# A helical minibinder on the DH domain of mouse PLEKHG2

The surface covered by this binder was mostly helical, a stretch of aliphatic and aromatic side chains interspersed with polar groups and bordered by loop residues. It belonged to the DH domain of mouse Pleckstrin homology domain-containing family G member 2. The binder was a 70-residue miniprotein with an N-terminal loop and two helices. All structures and binding verdicts here came from computation, not experiment.

Target sequence: RLERVAREIVETERAYVRDLRSIVEDYLGPLMDGRALGLNMEQVGTLFANIEDIYEFSSELLEDLEGCSSAGGIAECFVQRSEDFDIYTLYCMNYPSSLALLRELSVSPPATLWLQERQAQLRHSLPLQSFLLKPVQRILKYHLLLQELGKHWAEGPDSGGREMVEEAIVSMTAVAWYINDM

Starting binder: PRRRRRFTKEELREVLEGMIEAIIDFMAPFIEDFLRRNDGDGGDDDDEVIEFLEDFLEVIEELIAILEAL

Predicted starting complex, target first:
Amino acid sequence: RLERVAREIVETERAYVRDLRSIVEDYLGPLMDGRALGLNMEQVGTLFANIEDIYEFSSELLEDLEGCSSAGGIAECFVQRSEDFDIYTLYCMNYPSSLALLRELSVSPPATLWLQERQAQLRHSLPLQSFLLKPVQRILKYHLLLQELGKHWAEGPDSGGREMVEEAIVSMTAVAWYINDM
Amino acid sequence: PRRRRRFTKEELREVLEGMIEAIIDFMAPFIEDFLRRNDGDGGDDDDEVIEFLEDFLEVIEELIAILEAL
Repeated sequence: RLERVAREIVETERAYVRDLRSIVEDYLGPLMDGRALGLNMEQVGTLFANIEDIYEFSSELLEDLEGCSSAGGIAECFVQRSEDFDIYTLYCMNYPSSLALLRELSVSPPATLWLQERQAQLRHSLPLQSFLLKPVQRILKYHLLLQELGKHWAEGPDSGGREMVEEAIVSMTAVAWYINDM
Repeated sequence: PRRRRRFTKEELREVLEGMIEAIIDFMAPFIEDFLRRNDGDGGDDDDEVIEFLEDFLEVIEELIAILEAL
């Protein structure tokens, strides 16, 4: 039970990193370097925000998680990096602006065609806006996954494991919504 | 440890409401089109969309829960 939740955390992070890689390599890169759709740097920044920082961070987090041998080690990965998760705050704040730009592009036939053809070439069932939502989904999911890990910590007072999981939950909850909570 | 960047409760409410509104406005047509076009013959591509929709619902529920706690 505990091992199953820990494995889920790692496996879903791995899938998430793959999705982030696709956003960076398959959309951001062509829009930046190939100047597809004629977007300037400000527009590309509006669309993707700091997604590259999130990709780099999540790749490092995944590497740490894959090296863990225990659920306590999993929780420690989140606590050790807790301040670094603040990069998600910038992304979440920018997300409405990203969607507004996509909406503007969606009334342009050349832009709509490019996005549809790109999605088809990549064999994605989901459009770009769905991929861009994934970091918002992920940051909100971490505390839920850690809560599941904590529910299966059935032993009595644990000198490190339970407290580490609880600290990770508090940290991820704070990143998600900046509540001044004790 | 304390977070490095803080929202007031009011700023966080505005961010959350803006995110929920944007998500609903732009994603809802995609979801409705998927559900409307589903003739019961889902394929491998439908599994990816279904997984996304499940994650989407969890995100909306969590955002609403956070908003209600404010």

Each mutant was made from, and compared with, the best design up to that point, called the parent. The starting design could not be placed reliably on the target.

## The helices and the N-terminal arginines

The first mutant had lysine in place of Val59, in the binder's second helix, where the valine had no assignable contacts. The change was disfavored by the calculation and dropped. The placement remained uncertain, so contacts could not explain the result, though a charge may have been unwelcome on a nonpolar helix face.

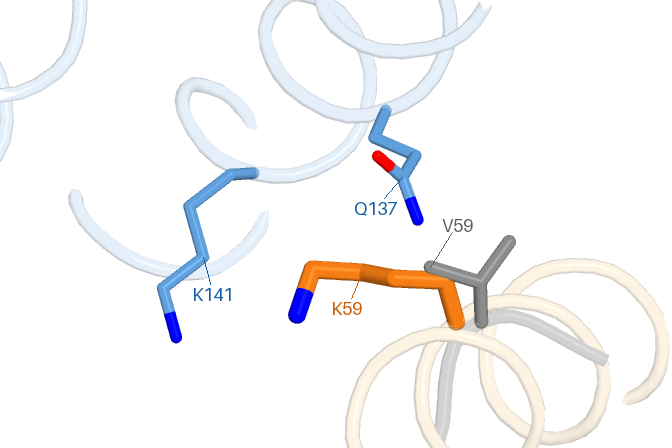
Lysine in place of Val59 with target Gln137 and Lys141, the old binder overlaid on the new pose; in close-ups, old side chains are gray, new ones orange and target residues blue. Only one of the repeated predictions is pictured each time, with dashes for its possible hydrogen bonds; only those that persist from model to model count as bonds in the text.

Valine in place of Phe26 and glutamate in place of Phe30 removed two rings from the first helix, neither with a known partner. Predicted affinity stayed about level, and the parent stood. With both designs lacking a dependable pose, the comparison said little about either ring.

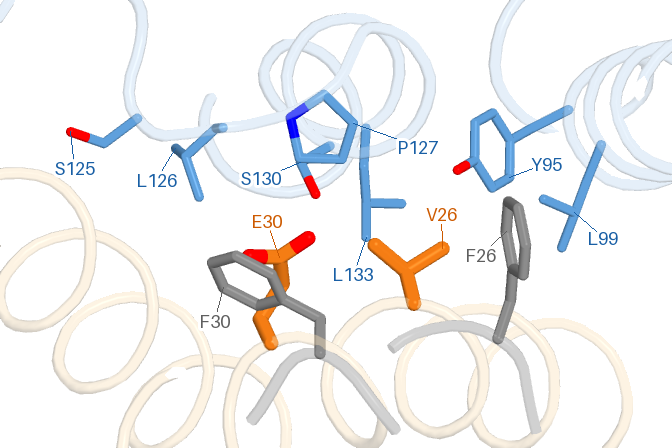
Valine in place of Phe26 and glutamate in place of Phe30, the old binder overlaid on the new pose, with target residues including Tyr95, Leu99, Pro127 and Leu133.

In the N-terminal loop, also without defined contacts, came lysine in place of Arg5 and histidine in place of Arg6. The calculation had no real preference, and the pair was set aside. The binder's position was still unresolved.

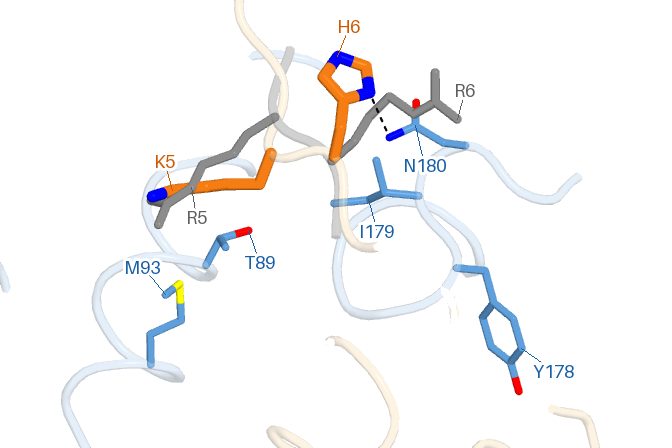
Lysine in place of Arg5 and histidine in place of Arg6, with target Thr89, Met93 and Tyr178 to Asn180.

Lysine in place of Arg6 was then tried alone, preserving the charge of a residue with no established partner. It too was expected to leave affinity much as it was and was not kept. No trustworthy pose emerged.

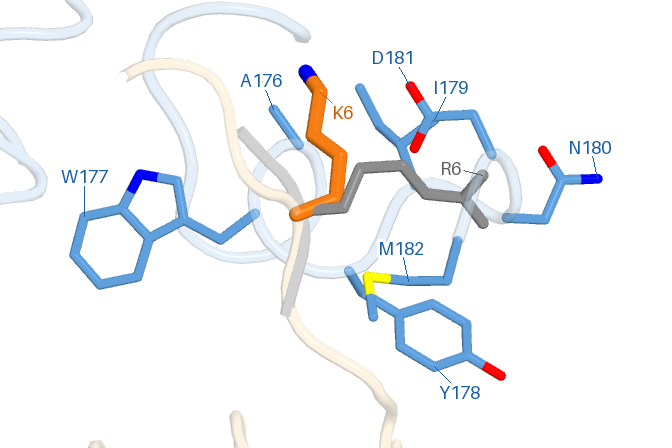
Lysine in place of Arg6, with target Ala176 to Met182.

Another mutant combined tyrosine in place of Phe30 with asparagine in place of Arg37, both at first-helix positions whose contacts were undefined. It was strongly favored by the calculation and became the parent. The binder now had a defined pose, in which Tyr30 hydrogen-bonded to the target's Gln129 and Asn37 made no lasting contact. The added hydroxyl may have helped fix the helix in place, but neither change was tested alone.

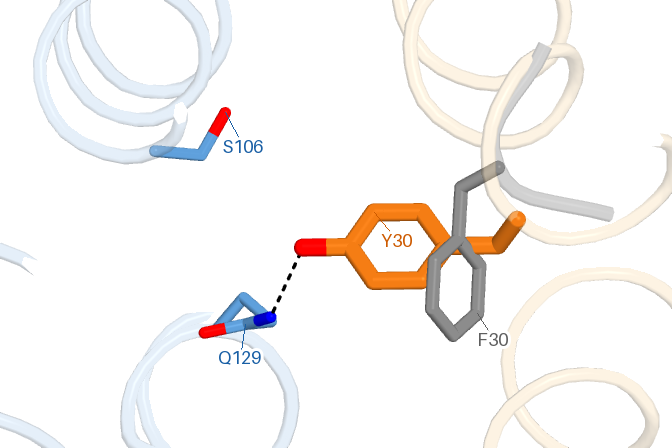
Tyrosine in place of Phe30, the old binder overlaid on the new pose, with target Ser106 and Gln129.

## Between the target's Met93 and its Ser125 loop

Phenylalanine in place of Arg4 altered a loop residue that had only grazed the target's Glu83, Asp86, Tyr178 and Ile179. The calculation was indifferent, and arginine stayed. The ring packed against target Asp86, while binder Arg6 gained contacts with target Ala176 and Ile179, and binder Phe7 formed a backbone hydrogen bond with target Trp177. These additions brought no evident benefit, perhaps because the loop was flexible.

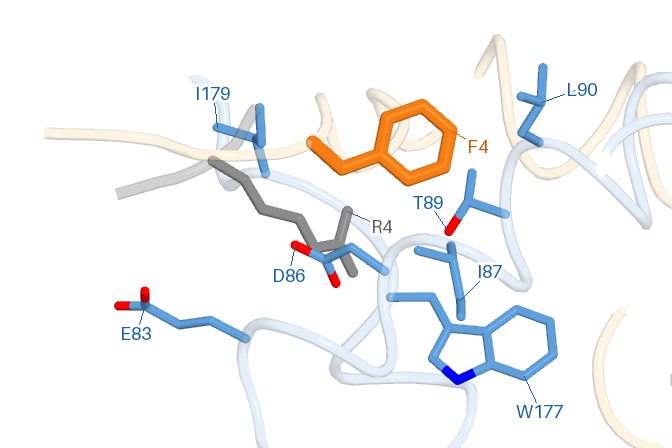
Phenylalanine in place of Arg4, with target residues including Glu83, Asp86, Leu90 and Ile179.

Phenylalanine in place of Thr8 was paired with serine in place of Glu48. The threonine, in the loop, had brushed the target's Tyr178, and the glutamate, in the second helix, had rested on target Ser125. This mutant was expected to reduce affinity sharply and was discarded. Phe8 found no steady partner, Ser48 scarcely reached Ser125, and the whole binder shifted. Its Tyr30 and Phe52 gained packing on target Pro127 and Leu126, but the Tyr30 hydrogen bond was lost, as was the packing of binder Ala22 on target Pro96 and binder Val59 on target Leu133. The displacement probably accounted for the penalty, and either change could have caused it.

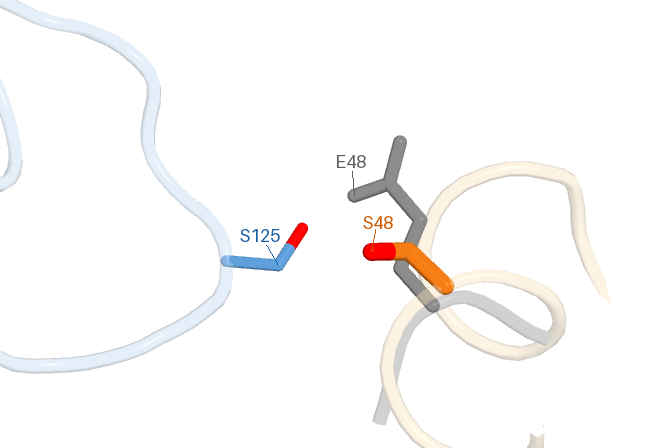
Serine in place of Glu48, the old binder overlaid on the new pose, with target Ser125.

Leucine in place of Val15 lengthened a first-helix side chain that lay against the target's Met93. The change was expected to enhance affinity and was carried forward. Leu15 kept that contact, and binder Ile23 now packed on target Leu99. Leucine's longer reach and greater helix propensity may have seated the helix more snugly on this nonpolar patch.

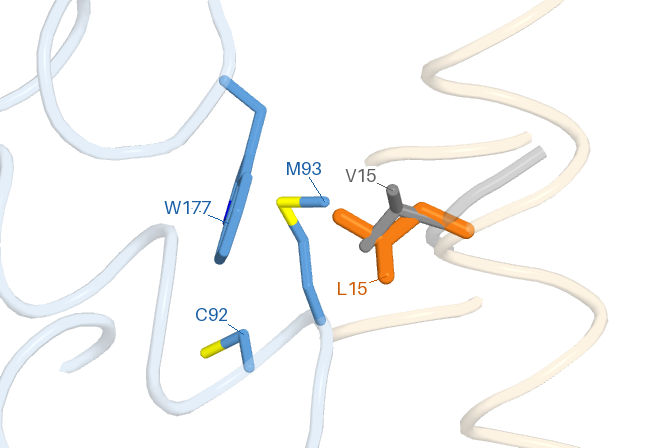
Leucine in place of Val15, with target Cys92, Met93 and Trp177.

Glutamine in place of Glu48 and phenylalanine in place of Glu51 removed two charges from the second helix. Glu48 had lightly touched the target's Ser125 and Leu126, and Glu51 had packed on Leu126. The mutant was neither favored nor disfavored by the calculation, so both glutamates remained. Neither new residue held a contact, although binder Arg6 came to lie on target Tyr178. The lost contacts apparently counted for little.

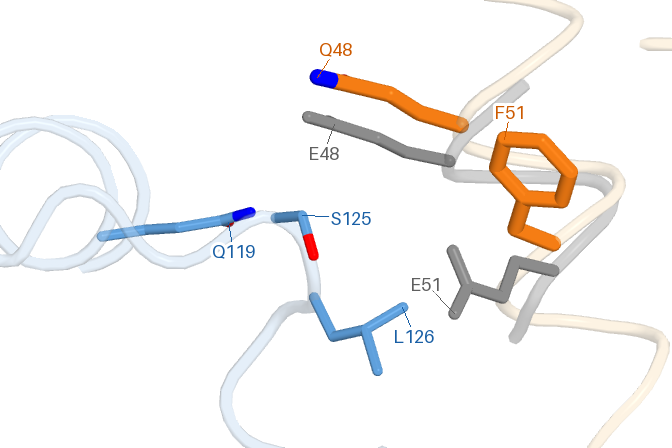
Glutamine in place of Glu48 and phenylalanine in place of Glu51, with target Gln119, Ser125 and Leu126.

## Around the target's Trp177 and Pro127

Glycine in place of Arg5 came with leucine in place of Phe7. In the parent's loop, the arginine had packed on the target's Trp177 and Tyr178, and the phenylalanine on its Thr89, Met93 and Trp177. The calculation favored the pair, and both were kept. The Gly5 backbone hydrogen-bonded to Thr89, while Leu7 packed on Thr89 and made backbone hydrogen bonds with target Trp177 and Ile179. Binder Arg6 moved from target Asp86 to Ile179, and binder Leu15 reached target Cys92. Less bulk may have let the main chain approach the target, though the two contributions could not be separated.

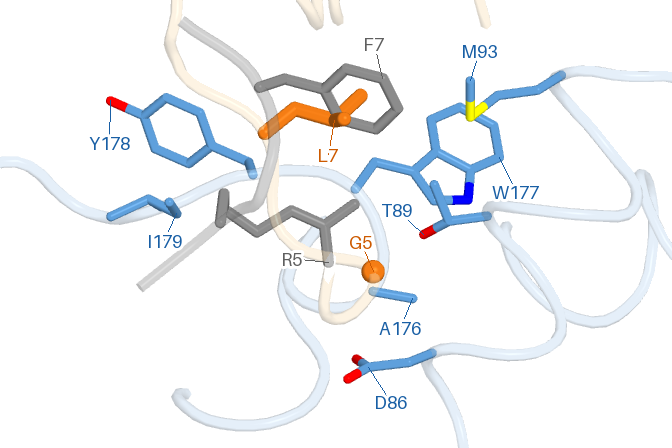
Glycine in place of Arg5 and leucine in place of Phe7, with target Asp86, Thr89, Met93 and Ala176 to Ile179.

Valine in place of Phe52 shortened a second-helix residue that sat on the target's Pro127. This was expected to enhance affinity, and the mutant became the parent. Valine still packed on the proline, while binder Ile23 lost touch with target Leu99. The contacts offered no clear explanation; possibly the ring had been larger than the site required.

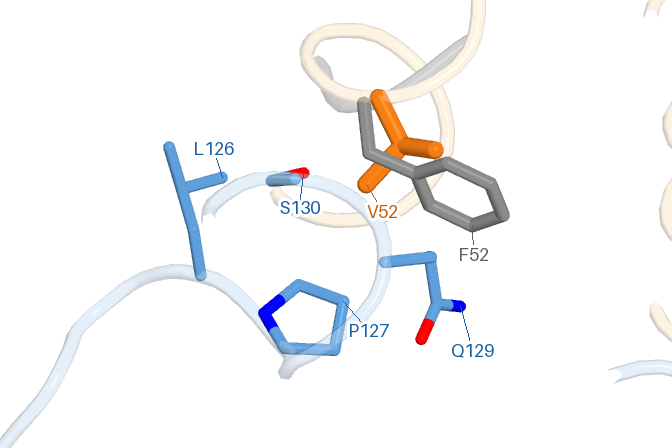
Valine in place of Phe52, with target Leu126, Pro127, Gln129 and Ser130.

## The two ends of the first helix

Arginine in place of Lys9 conserved the charge of a residue that lay against the target's Tyr178. Predicted affinity hardly moved, and lysine was retained. The arginine only skimmed target Ile179, and binder Leu7 lost its backbone hydrogen bonds to target Trp177 and Ile179, which suggested that those bonds were dispensable.

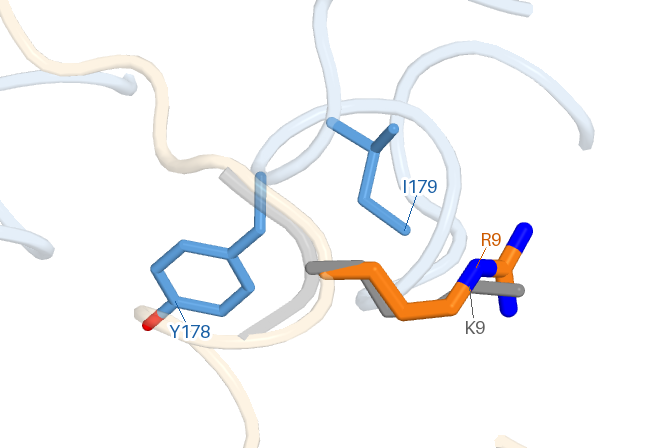
Arginine in place of Lys9, with target Tyr178 and Ile179.

Phenylalanine in place of Arg4 returned, together with phenylalanine in place of Leu12. The arginine had been in slight contact with the target's Asp86, and the leucine had packed on its Trp177 and Tyr178. The calculation found little to choose between mutant and parent, and neither change was adopted. Phe4 lay on target Leu90, and Phe12 added target Ala174 to the leucine's partners. Leucine seemed to cover that aromatic patch adequately already.

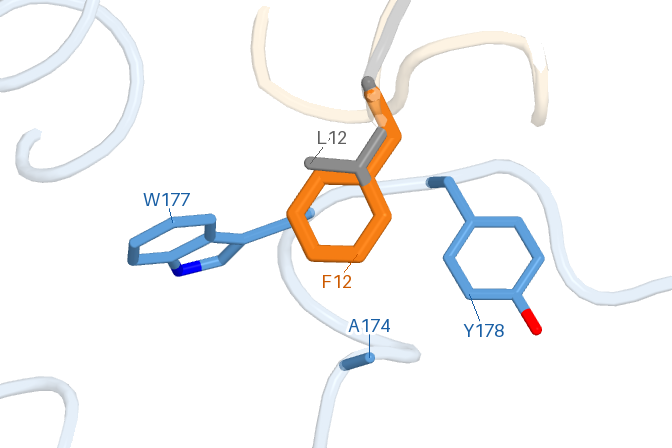
Phenylalanine in place of Leu12, with target Ala174, Trp177 and Tyr178.

Phenylalanine in place of Arg4 was also combined with glycine in place of Pro29. Here the arginine had grazed the target's Asp86, and the proline, within the first helix, had grazed its Arg103. The mutant was favored by the calculation, and both changes passed into the parent. Phe4 had no persistent contact and binder Leu7 lost its backbone bond to target Trp177, but the Gly29 backbone hydrogen-bonded to Arg103. Removing the rigid proline plausibly let the helix adjust toward that arginine. The earlier neutral results with Phe4 also pointed toward glycine, which was never tested alone.

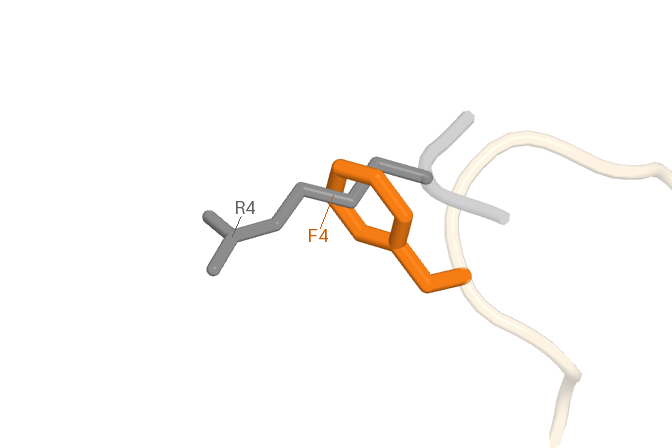
Phenylalanine in place of Arg4, with no target residue near enough to be drawn.

Phenylalanine in place of Leu12 was then made by itself, again replacing a side chain packed on the target's Trp177 and Tyr178. It was expected to make little difference to affinity, and leucine stayed. This time the ring only brushed target Ala176 and Ile179. With different contacts and the same verdict, the position appeared to tolerate a ring without profiting from it.

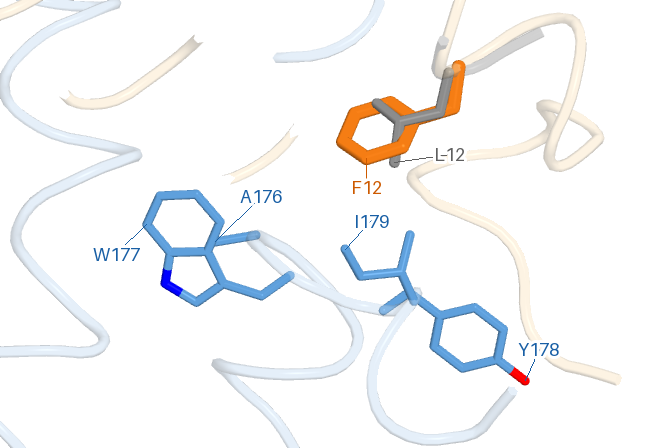
Phenylalanine in place of Leu12, with target Ala176 to Ile179.

## The interface as a whole

The best design carried Phe4, Gly5, Leu7, Leu15, Gly29, Tyr30, Asn37 and Val52. It was strongly favored over the start by the calculation, and its interface was predicted with confidence.

Final binder: PRRFGRLTKEELRELLEGMIEAIIDFMAGYIEDFLRNNDGDGGDDDDEVIEVLEDFLEVIEELIAILEAL

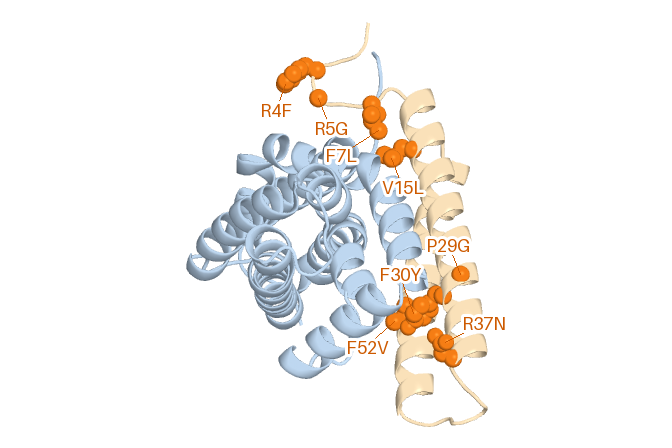
The final complex, with the target pale blue, the binder pale orange and side chains that differ from the start shown as orange spheres.

The predictions favored a continuous nonpolar face spanning both helices. On the first, binder Leu12 and Leu15 covered target Trp177, Tyr178, Cys92 and Met93. Binder Met19, Ala22 and Ile23 lay over target Tyr95 and Pro96, and binder Phe26 met target Leu99 and Leu102. On the second, binder Val52 sat on target Pro127, Phe56 and Val59 on target Leu133, Leu63 on target Leu140, and Ile66 on target Trp177.

Polar contacts completed the model. Binder Asp33 and the Gly29 backbone engaged target Arg103, binder Glu58 formed a salt bridge with target Lys141, and binder Glu48 hydrogen-bonded to target Gln119. Many of these binder positions were never varied, so their roles rested on the structure alone.

Among the changes tried, the calculation favored medium or small aliphatic side chains, leucine at binder position 15 and valine at 52, along with a slimmer loop at 5 and 7. Glycine at 29 was favored only in a paired change, as was tyrosine at 30, whose hydrogen bond was not evident in the final model. Extra aromatic bulk at 12 brought no predicted gain. The things to avoid were lysine at 59 and the combination of phenylalanine at 8 with serine at 48.